# Designing a nanobody against a BrnT family toxin

The target is a BrnT family toxin from Phenylobacterium sp.

Target sequence: MSEQETSYFEWDEGKAELNLRKHGISFDDAAYALLGLALTQESSGYEETRFTSICIAEGRLIVVVWTPRDGAIRIISARAARTNERKQYDQAIGRSASARHIGLAKGRPTIG

Starting nanobody, numbered sequentially along the chain: EVQLVESGGGLVQAGGSLRLSCVASGITISNHLMAWYRQPPGNERDWVATIIQDVKDYADSVKGRFTVSRDNAKNTLYLQMNSLEPEDTATYYCWDGNTAIWGQGTLVTVSS

Structure prediction before any mutation:
């Protein structure tokens, strides 16, 4: 049963290490952020269906690229949101509700 | 026109059950990030549950009692609410993360 929750998300471990080194964002944190209040768009022009989600990790806006798999979510990359993406998120969702909710939902202290 | 319409709210005794529905029109939600939020009287809108594909997550306050699900054939999102408590009293809203659209809400009142 515990493996079931972690097996809903998958990724390449090498890419996860590279992403953490390059962007400072673990794929574990990206997975958790995806399940919060996220603004999601389908990406076109790829052979497989891909989605881009603007969401919150540890009080900061991030962008997660992912693709659906049979009963799972494969995380491809995660990076900090750019100014344009931050504005898009704020327009769609509204700042005050999102910030307060995310803090309470995590229940874990954040560093920095 | 794209719309999300919630239904199934009402008055229920503590310990009871309700199933909320959110019917989508003008869009297909089968691959969408969908969520339920609730707004208790006089309070901010709180996250309840999210579903992406078959991956589901819940606020701690409802975990084990509430279940989110989706019926793609009916283009409908559900929230099964069991073991209801007075603190679950709120207006419940459906959210489509891909279109950034909220439903109009359905009121749930739980009496002791």

All structures and binding effects here are predicted by computer, not measured in a laboratory.

## 1. L33I/D57N

Binder L33, in CDR1, grazes target L34, A38 and T40, while D57, in CDR2, rests on target L35. Would you expect L33I/D57N to loosen the binder's hold?

Result: No, the predicted hold is about the same. The binder shifts, with I33 meeting target W66, N57 adding target P109, and framework W102 hydrogen-bonding to the backbone of target S96. These contacts bring no clear benefit, so the starting design stays.

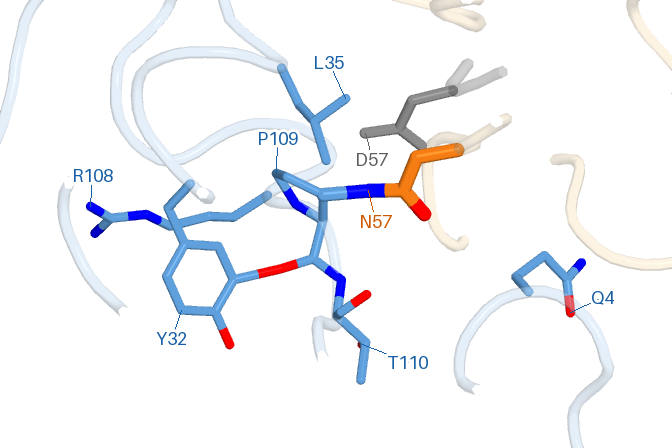
D57N near target L35 and P109, with the old side chain gray, the new one orange and target residues blue. The close-ups each come from a single predicted structure, whose polar contacts are dashed; the description keeps to bonds found in a majority of the models.

## 2. D54W

Binder D54, in CDR2, lightly brushes target Y8 and G71. Is D54W a gain, a loss or neutral for binding?

Result: A predicted loss, and the mutation is dropped. No reliable binding arrangement emerges. Tryptophan may be too bulky beside these target loops.

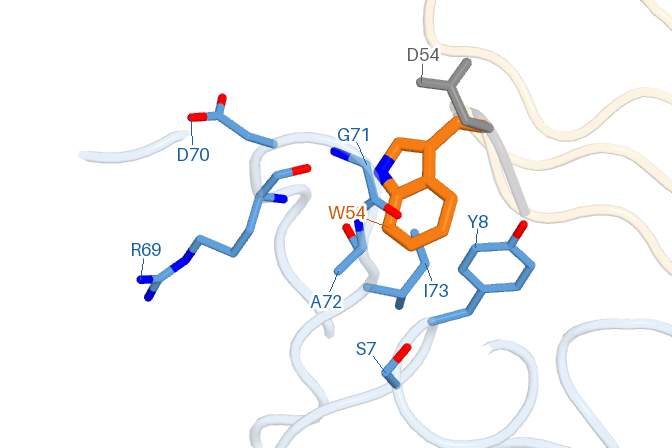
D54W, overlaid on the earlier pose, near target Y8 and G71.

## 3. V55A/A100R

Binder V55, in CDR2, sits against target Y8, F9 and I73. A100, in CDR3, just reaches target L39 and A92. After V55A/A100R, does the binder bind more or less avidly?

Result: Less avidly, the prediction suggests, so neither is kept. The binder's placement is uncertain. Alanine may underfill a hydrophobic patch, or arginine may bring charge into nonpolar surroundings.

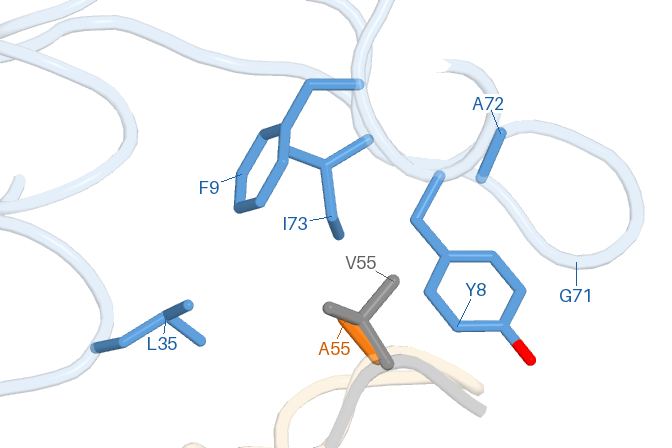
V55A, overlaid on the earlier pose, near target Y8, F9 and I73.

## 4. L33W

Binder L33 makes only glancing contact with target L34, A38 and T40. In which direction, if any, does L33W move binding?

Result: Downward: predicted binding deteriorates, and leucine stays. The variant has no dependable pose. Light contact need not mean spare room, and the large indole ring probably crowds the target.

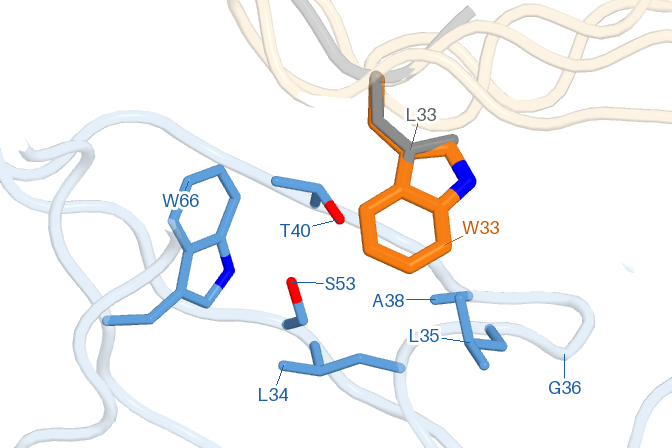
L33W near target L34, A38, T40 and W66.

## 5. I52W

Binder I52, in CDR2, nestles among target L34, L35, W66 and I73. Does I52W gain or lose affinity compared with the best design so far?

Result: It loses predicted affinity and is set aside. No convincing complex forms. Tryptophan suits the hydrophobic chemistry here, but is probably too wide and rigid.

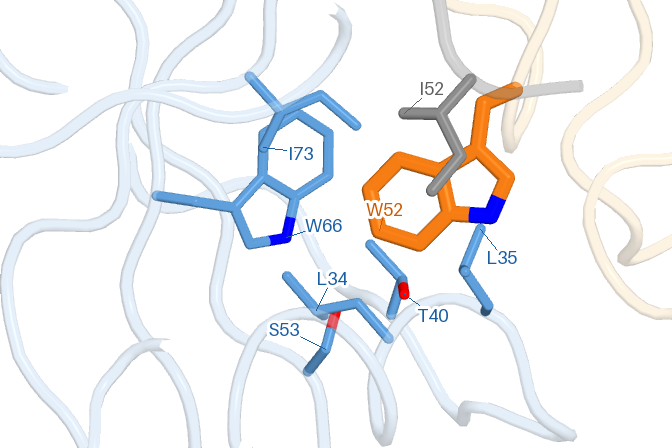
I52W near target L34, L35, W66 and I73.

## 6. V55F

Binder V55 contacts target I73 and the aromatic pair Y8 and F9. Does V55F impair binding?

Result: Yes, predicted binding is impaired, so valine stays. The pose becomes unreliable. Aromatic neighbours might seem to invite another ring, but the space may only accommodate something compact.

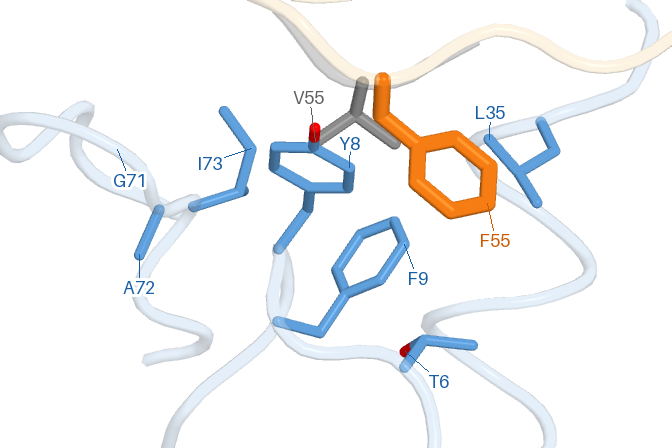
V55F near target Y8, F9 and I73.

## 7. G97F

Binder G97, in CDR3, forms a backbone-to-backbone hydrogen bond with T40, on a target strand. Would you expect G97F to loosen the hold?

Result: Yes, the predicted hold loosens, and the mutation is discarded. The binder cannot be placed with confidence. Backbone pairing requires a close approach, which a phenyl ring probably obstructs.

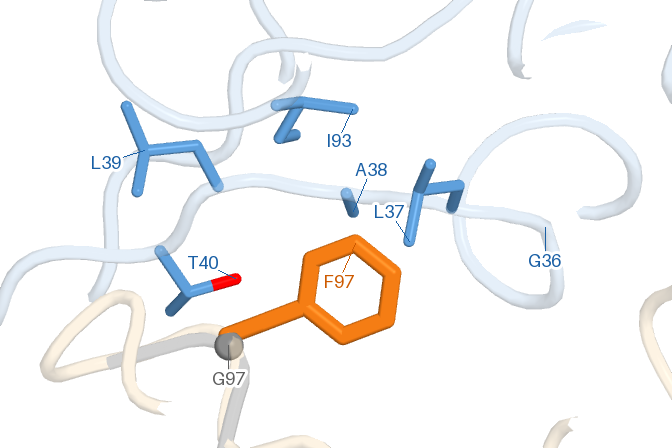
G97F, overlaid on the earlier pose, near target A38, L39 and T40.

## 8. V55L/A100M

Binder V55 lies against target Y8, F9 and I73, and binder A100 skims target L39 and A92. Is V55L/A100M a gain, a loss or neutral?

Result: A predicted loss, with no trustworthy pose; neither is kept. Smaller and larger replacements for V55 have all fared worse, suggesting a snug fit, though only V55F was tested alone.

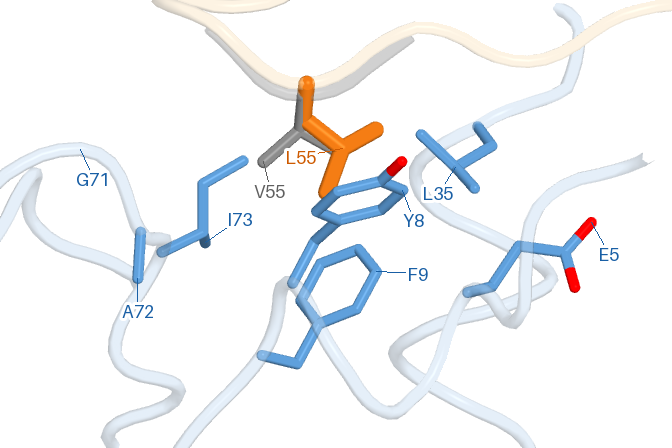
V55L near target Y8, F9 and I73.

## 9. G97S

Binder G97 holds target T40 through its backbone alone. After G97S, does the binder bind more or less avidly?

Result: More avidly, according to the prediction, and this becomes the best design so far. The pose shifts, and S97 keeps the backbone bond, adds another hydrogen bond to T40 and contacts target A38. Serine seems small enough to fit while offering a useful hydroxyl.

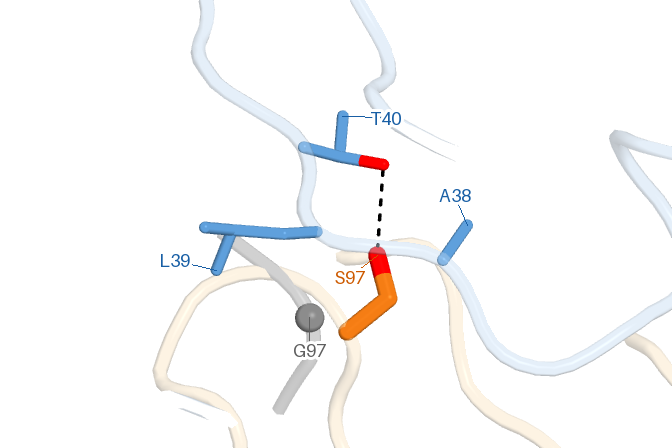
G97S near target A38, L39 and T40.

## 10. K56D/W95V

Binder K56, in CDR2, grazes target Y8, while W95, in CDR3, lies against target L37 and I93. Which way does K56D/W95V move binding?

Result: Sharply downward in the prediction, so both are dropped. No reliable pose remains. Removing the ring that covers target L37 is a plausible cause, but the charge reversal at binder position 56 may also matter.

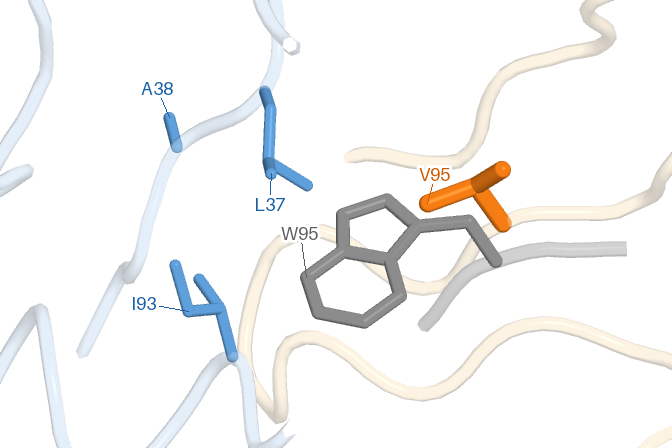
W95V near target L37, A38 and I93.

## 11. T50S/S97G

Binder T50, in CDR2, rests on target L35. Binder S97 contacts target A38 and hydrogen-bonds to T40. Does T50S/S97G gain or lose affinity?

Result: It loses much predicted affinity and is not kept. The binder's position is unresolved. S97G undoes the earlier gain, and T50S removes a methyl group beside target L35, which may add to the cost.

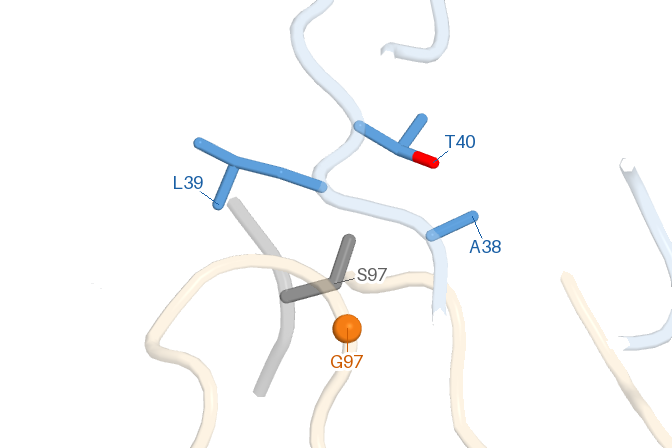
S97G near target A38, L39 and T40.

## 12. L33A

In the best design so far, binder L33 brushes target L34, T40, S53 and W66. Does L33A impair binding?

Result: No, it improves predicted binding and is carried forward. The pose shifts, and A33 only grazes target T40. New contacts at this position cannot explain the gain. With tryptophan worse and the isoleucine variant neutral, the likely benefit is room for the binder to settle.

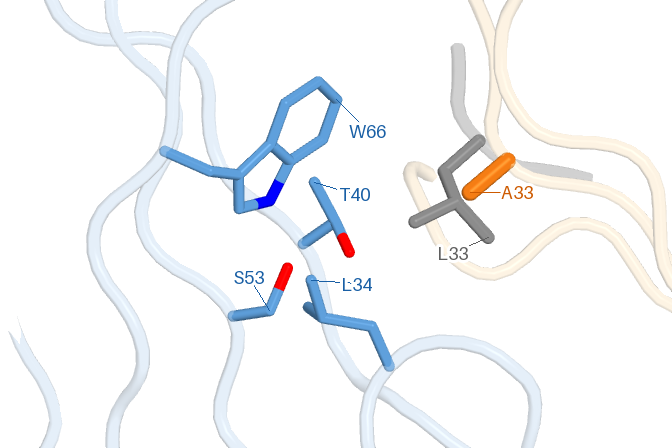
L33A near target L34, T40, S53 and W66.

## 13. D57I/W95Y

Binder D57 touches target L35, and binder W95 covers target L37 and I93. Would you expect D57I/W95Y to loosen the hold?

Result: No, the predicted hold is about unchanged, and the pair is not adopted. I57 reaches target Y8, F9, L35 and P109. Y95 keeps target L37 and hydrogen-bonds to the A38 backbone. However, the pose shifts, and binder Y37, W47 and T50 lose hydrogen bonds to the target backbone at L37 and L35. Gains and losses may cancel.

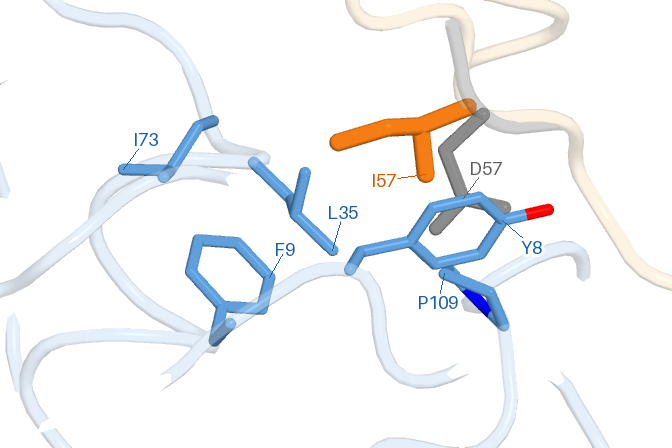
D57I near target Y8, F9, L35 and P109, with the old binder overlaid on the new pose.

## 14. S97F

In the current pose, binder S97 pairs with the backbone of target T40. Is S97F a gain, a loss or neutral?

Result: A large predicted loss, so serine stays. No credible pose emerges. As with G97F, the ring probably keeps the backbones apart.

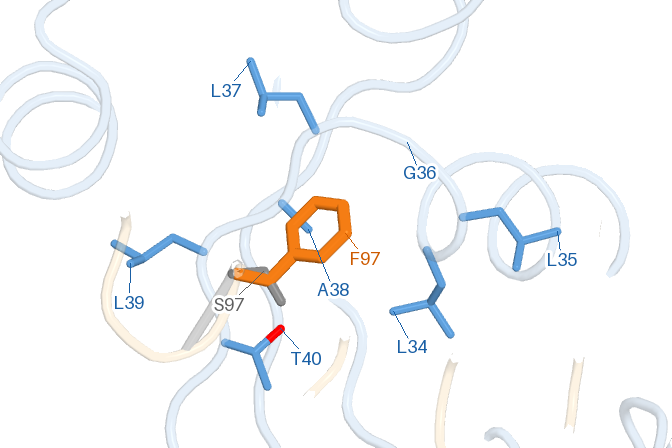
S97F, overlaid on the earlier pose, near target A38, L39 and T40.

## 15. W95Y/N98F

In CDR3, binder W95 contacts target L37 and I93, and binder N98 leans on target T40. After W95Y/N98F, does the binder bind more or less avidly?

Result: More avidly, the prediction indicates, and both are carried forward. In a shifted pose, Y95 retains target L37 and hydrogen-bonds to the A38 backbone, while F98 spans target T40 and F51. Aromatic contact with F51 may help, though neither mutation is tested alone.

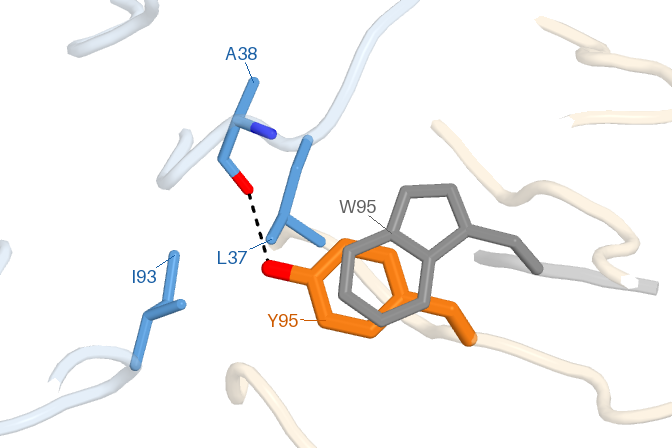
W95Y near target L37, A38 and I93.

## 16. I52M/D57I

Binder I52 now contacts target W66 and I73, while binder D57 still meets target L35. Which way does I52M/D57I move binding?

Result: Upward: predicted binding improves, and both join the best design so far. M52 adds target L34, and I57 spreads across target Y8, F9, L35 and P109. Binder N31 gains a hydrogen bond to target E42, while binder T50 loses its bond to the target L35 backbone.

Flexible methionine may fit where tryptophan could not, and isoleucine replaces a charge on a nonpolar surface. Still, D57I was part of a neutral pair earlier, so the credit cannot be divided.

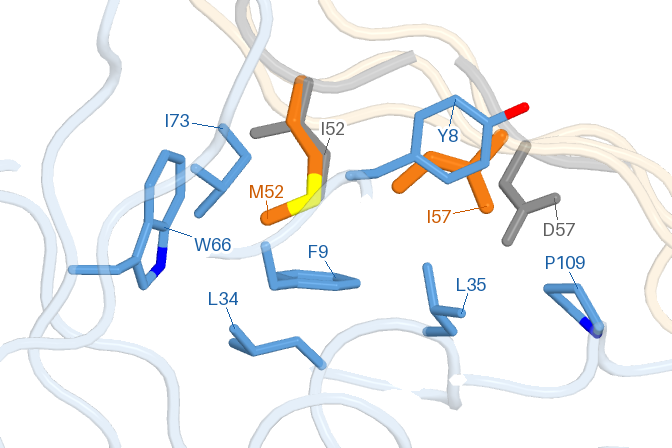
I52M/D57I near target Y8, F9, L34, L35, W66, I73 and P109.

## 17. N31R/F98W

Binder N31, in CDR1, hydrogen-bonds to target E42, and binder F98 lies across target T40, Q41 and F51. Does N31R/F98W gain or lose affinity?

Result: It loses predicted affinity, and neither is kept. R31 forms no salt bridge with E42 and merely brushes target T49 and F51. W98 keeps its predecessor's contacts and adds target E42. The lost hydrogen bond or the larger ring could be responsible.

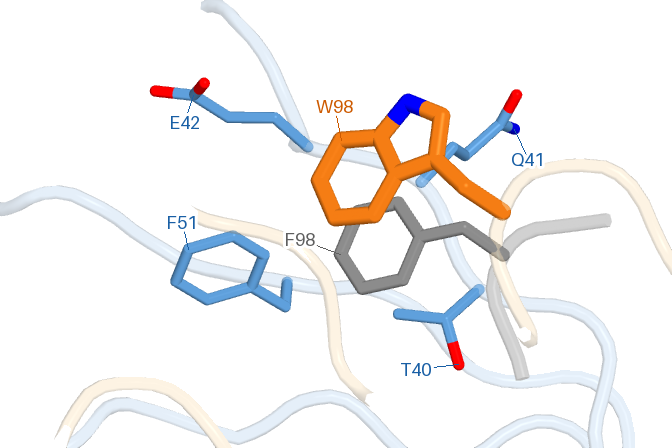
F98W near target T40, Q41, E42 and F51.

## 18. S97A

Binder S97 now has both the backbone pairing and an additional hydrogen bond with target T40. Does S97A impair binding?

Result: Yes, predicted binding is impaired, so serine stays. A97 keeps only the backbone pairing, and a new backbone bond between binder A59 and target G107 does not compensate. Since this mutation removes just the hydroxyl, small size alone appears insufficient.

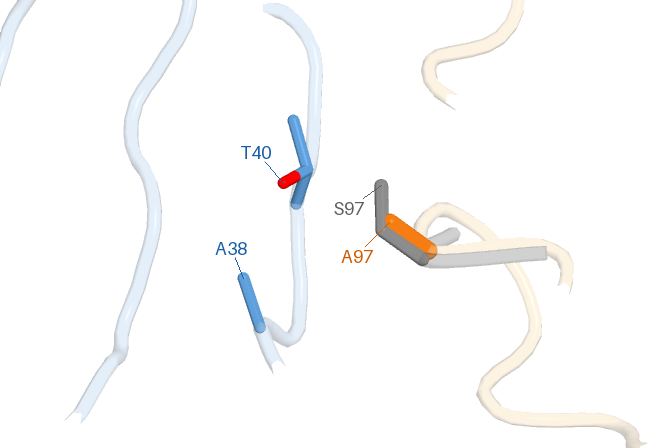
S97A near target A38 and T40.

## The final design

The best design overall is variant 16, which carries L33A/I52M/D57I/W95Y/G97S/N98F. It has a confidently modelled interface and is predicted to bind far better than the starting nanobody.

Final sequence: EVQLVESGGGLVQAGGSLRLSCVASGITISNHAMAWYRQPPGNERDWVATIMQDVKIYADSVKGRFTVSRDNAKNTLYLQMNSLEPEDTATYYCYDSFTAIWGQGTLVTVSS

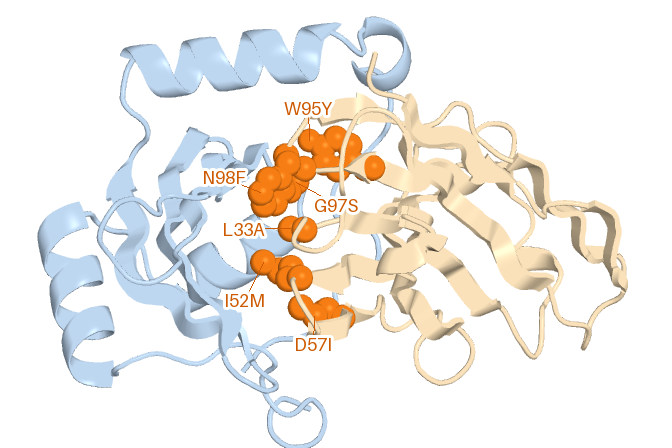
The final complex, with the target pale blue, the binder pale orange and side chains that differ from the start as orange spheres.

## What this target wants from a binder

The predictions favor closely fitted nonpolar side chains in CDR2. Binder M52 sits among target L34, W66 and I73, compact V55 meets target Y8 and I73, and I57 covers target Y8, F9, L35 and P109. Binder T50 and framework W47 also rest on target L35, and the framework extends the interface along the target loop around G107.

In CDR3, they favor a small hydrogen-bonding residue flanked by aromatic rings. Binder S97 pairs with target T40, Y95 covers target L37 and bonds to the A38 backbone, and F98 reaches target F51. In CDR1, they favor a small residue at 33 and support keeping N31 for its hydrogen bond to target E42.

The clearest thing to avoid is excess bulk: tryptophan at binder position 33, 52 or 54, and phenylalanine at 55 or 97, each weaken predicted binding. So does removing the S97 hydroxyl. Shrinking binder positions 50, 55 or 95, or enlarging 100, also looks risky, although that evidence comes only from paired mutations.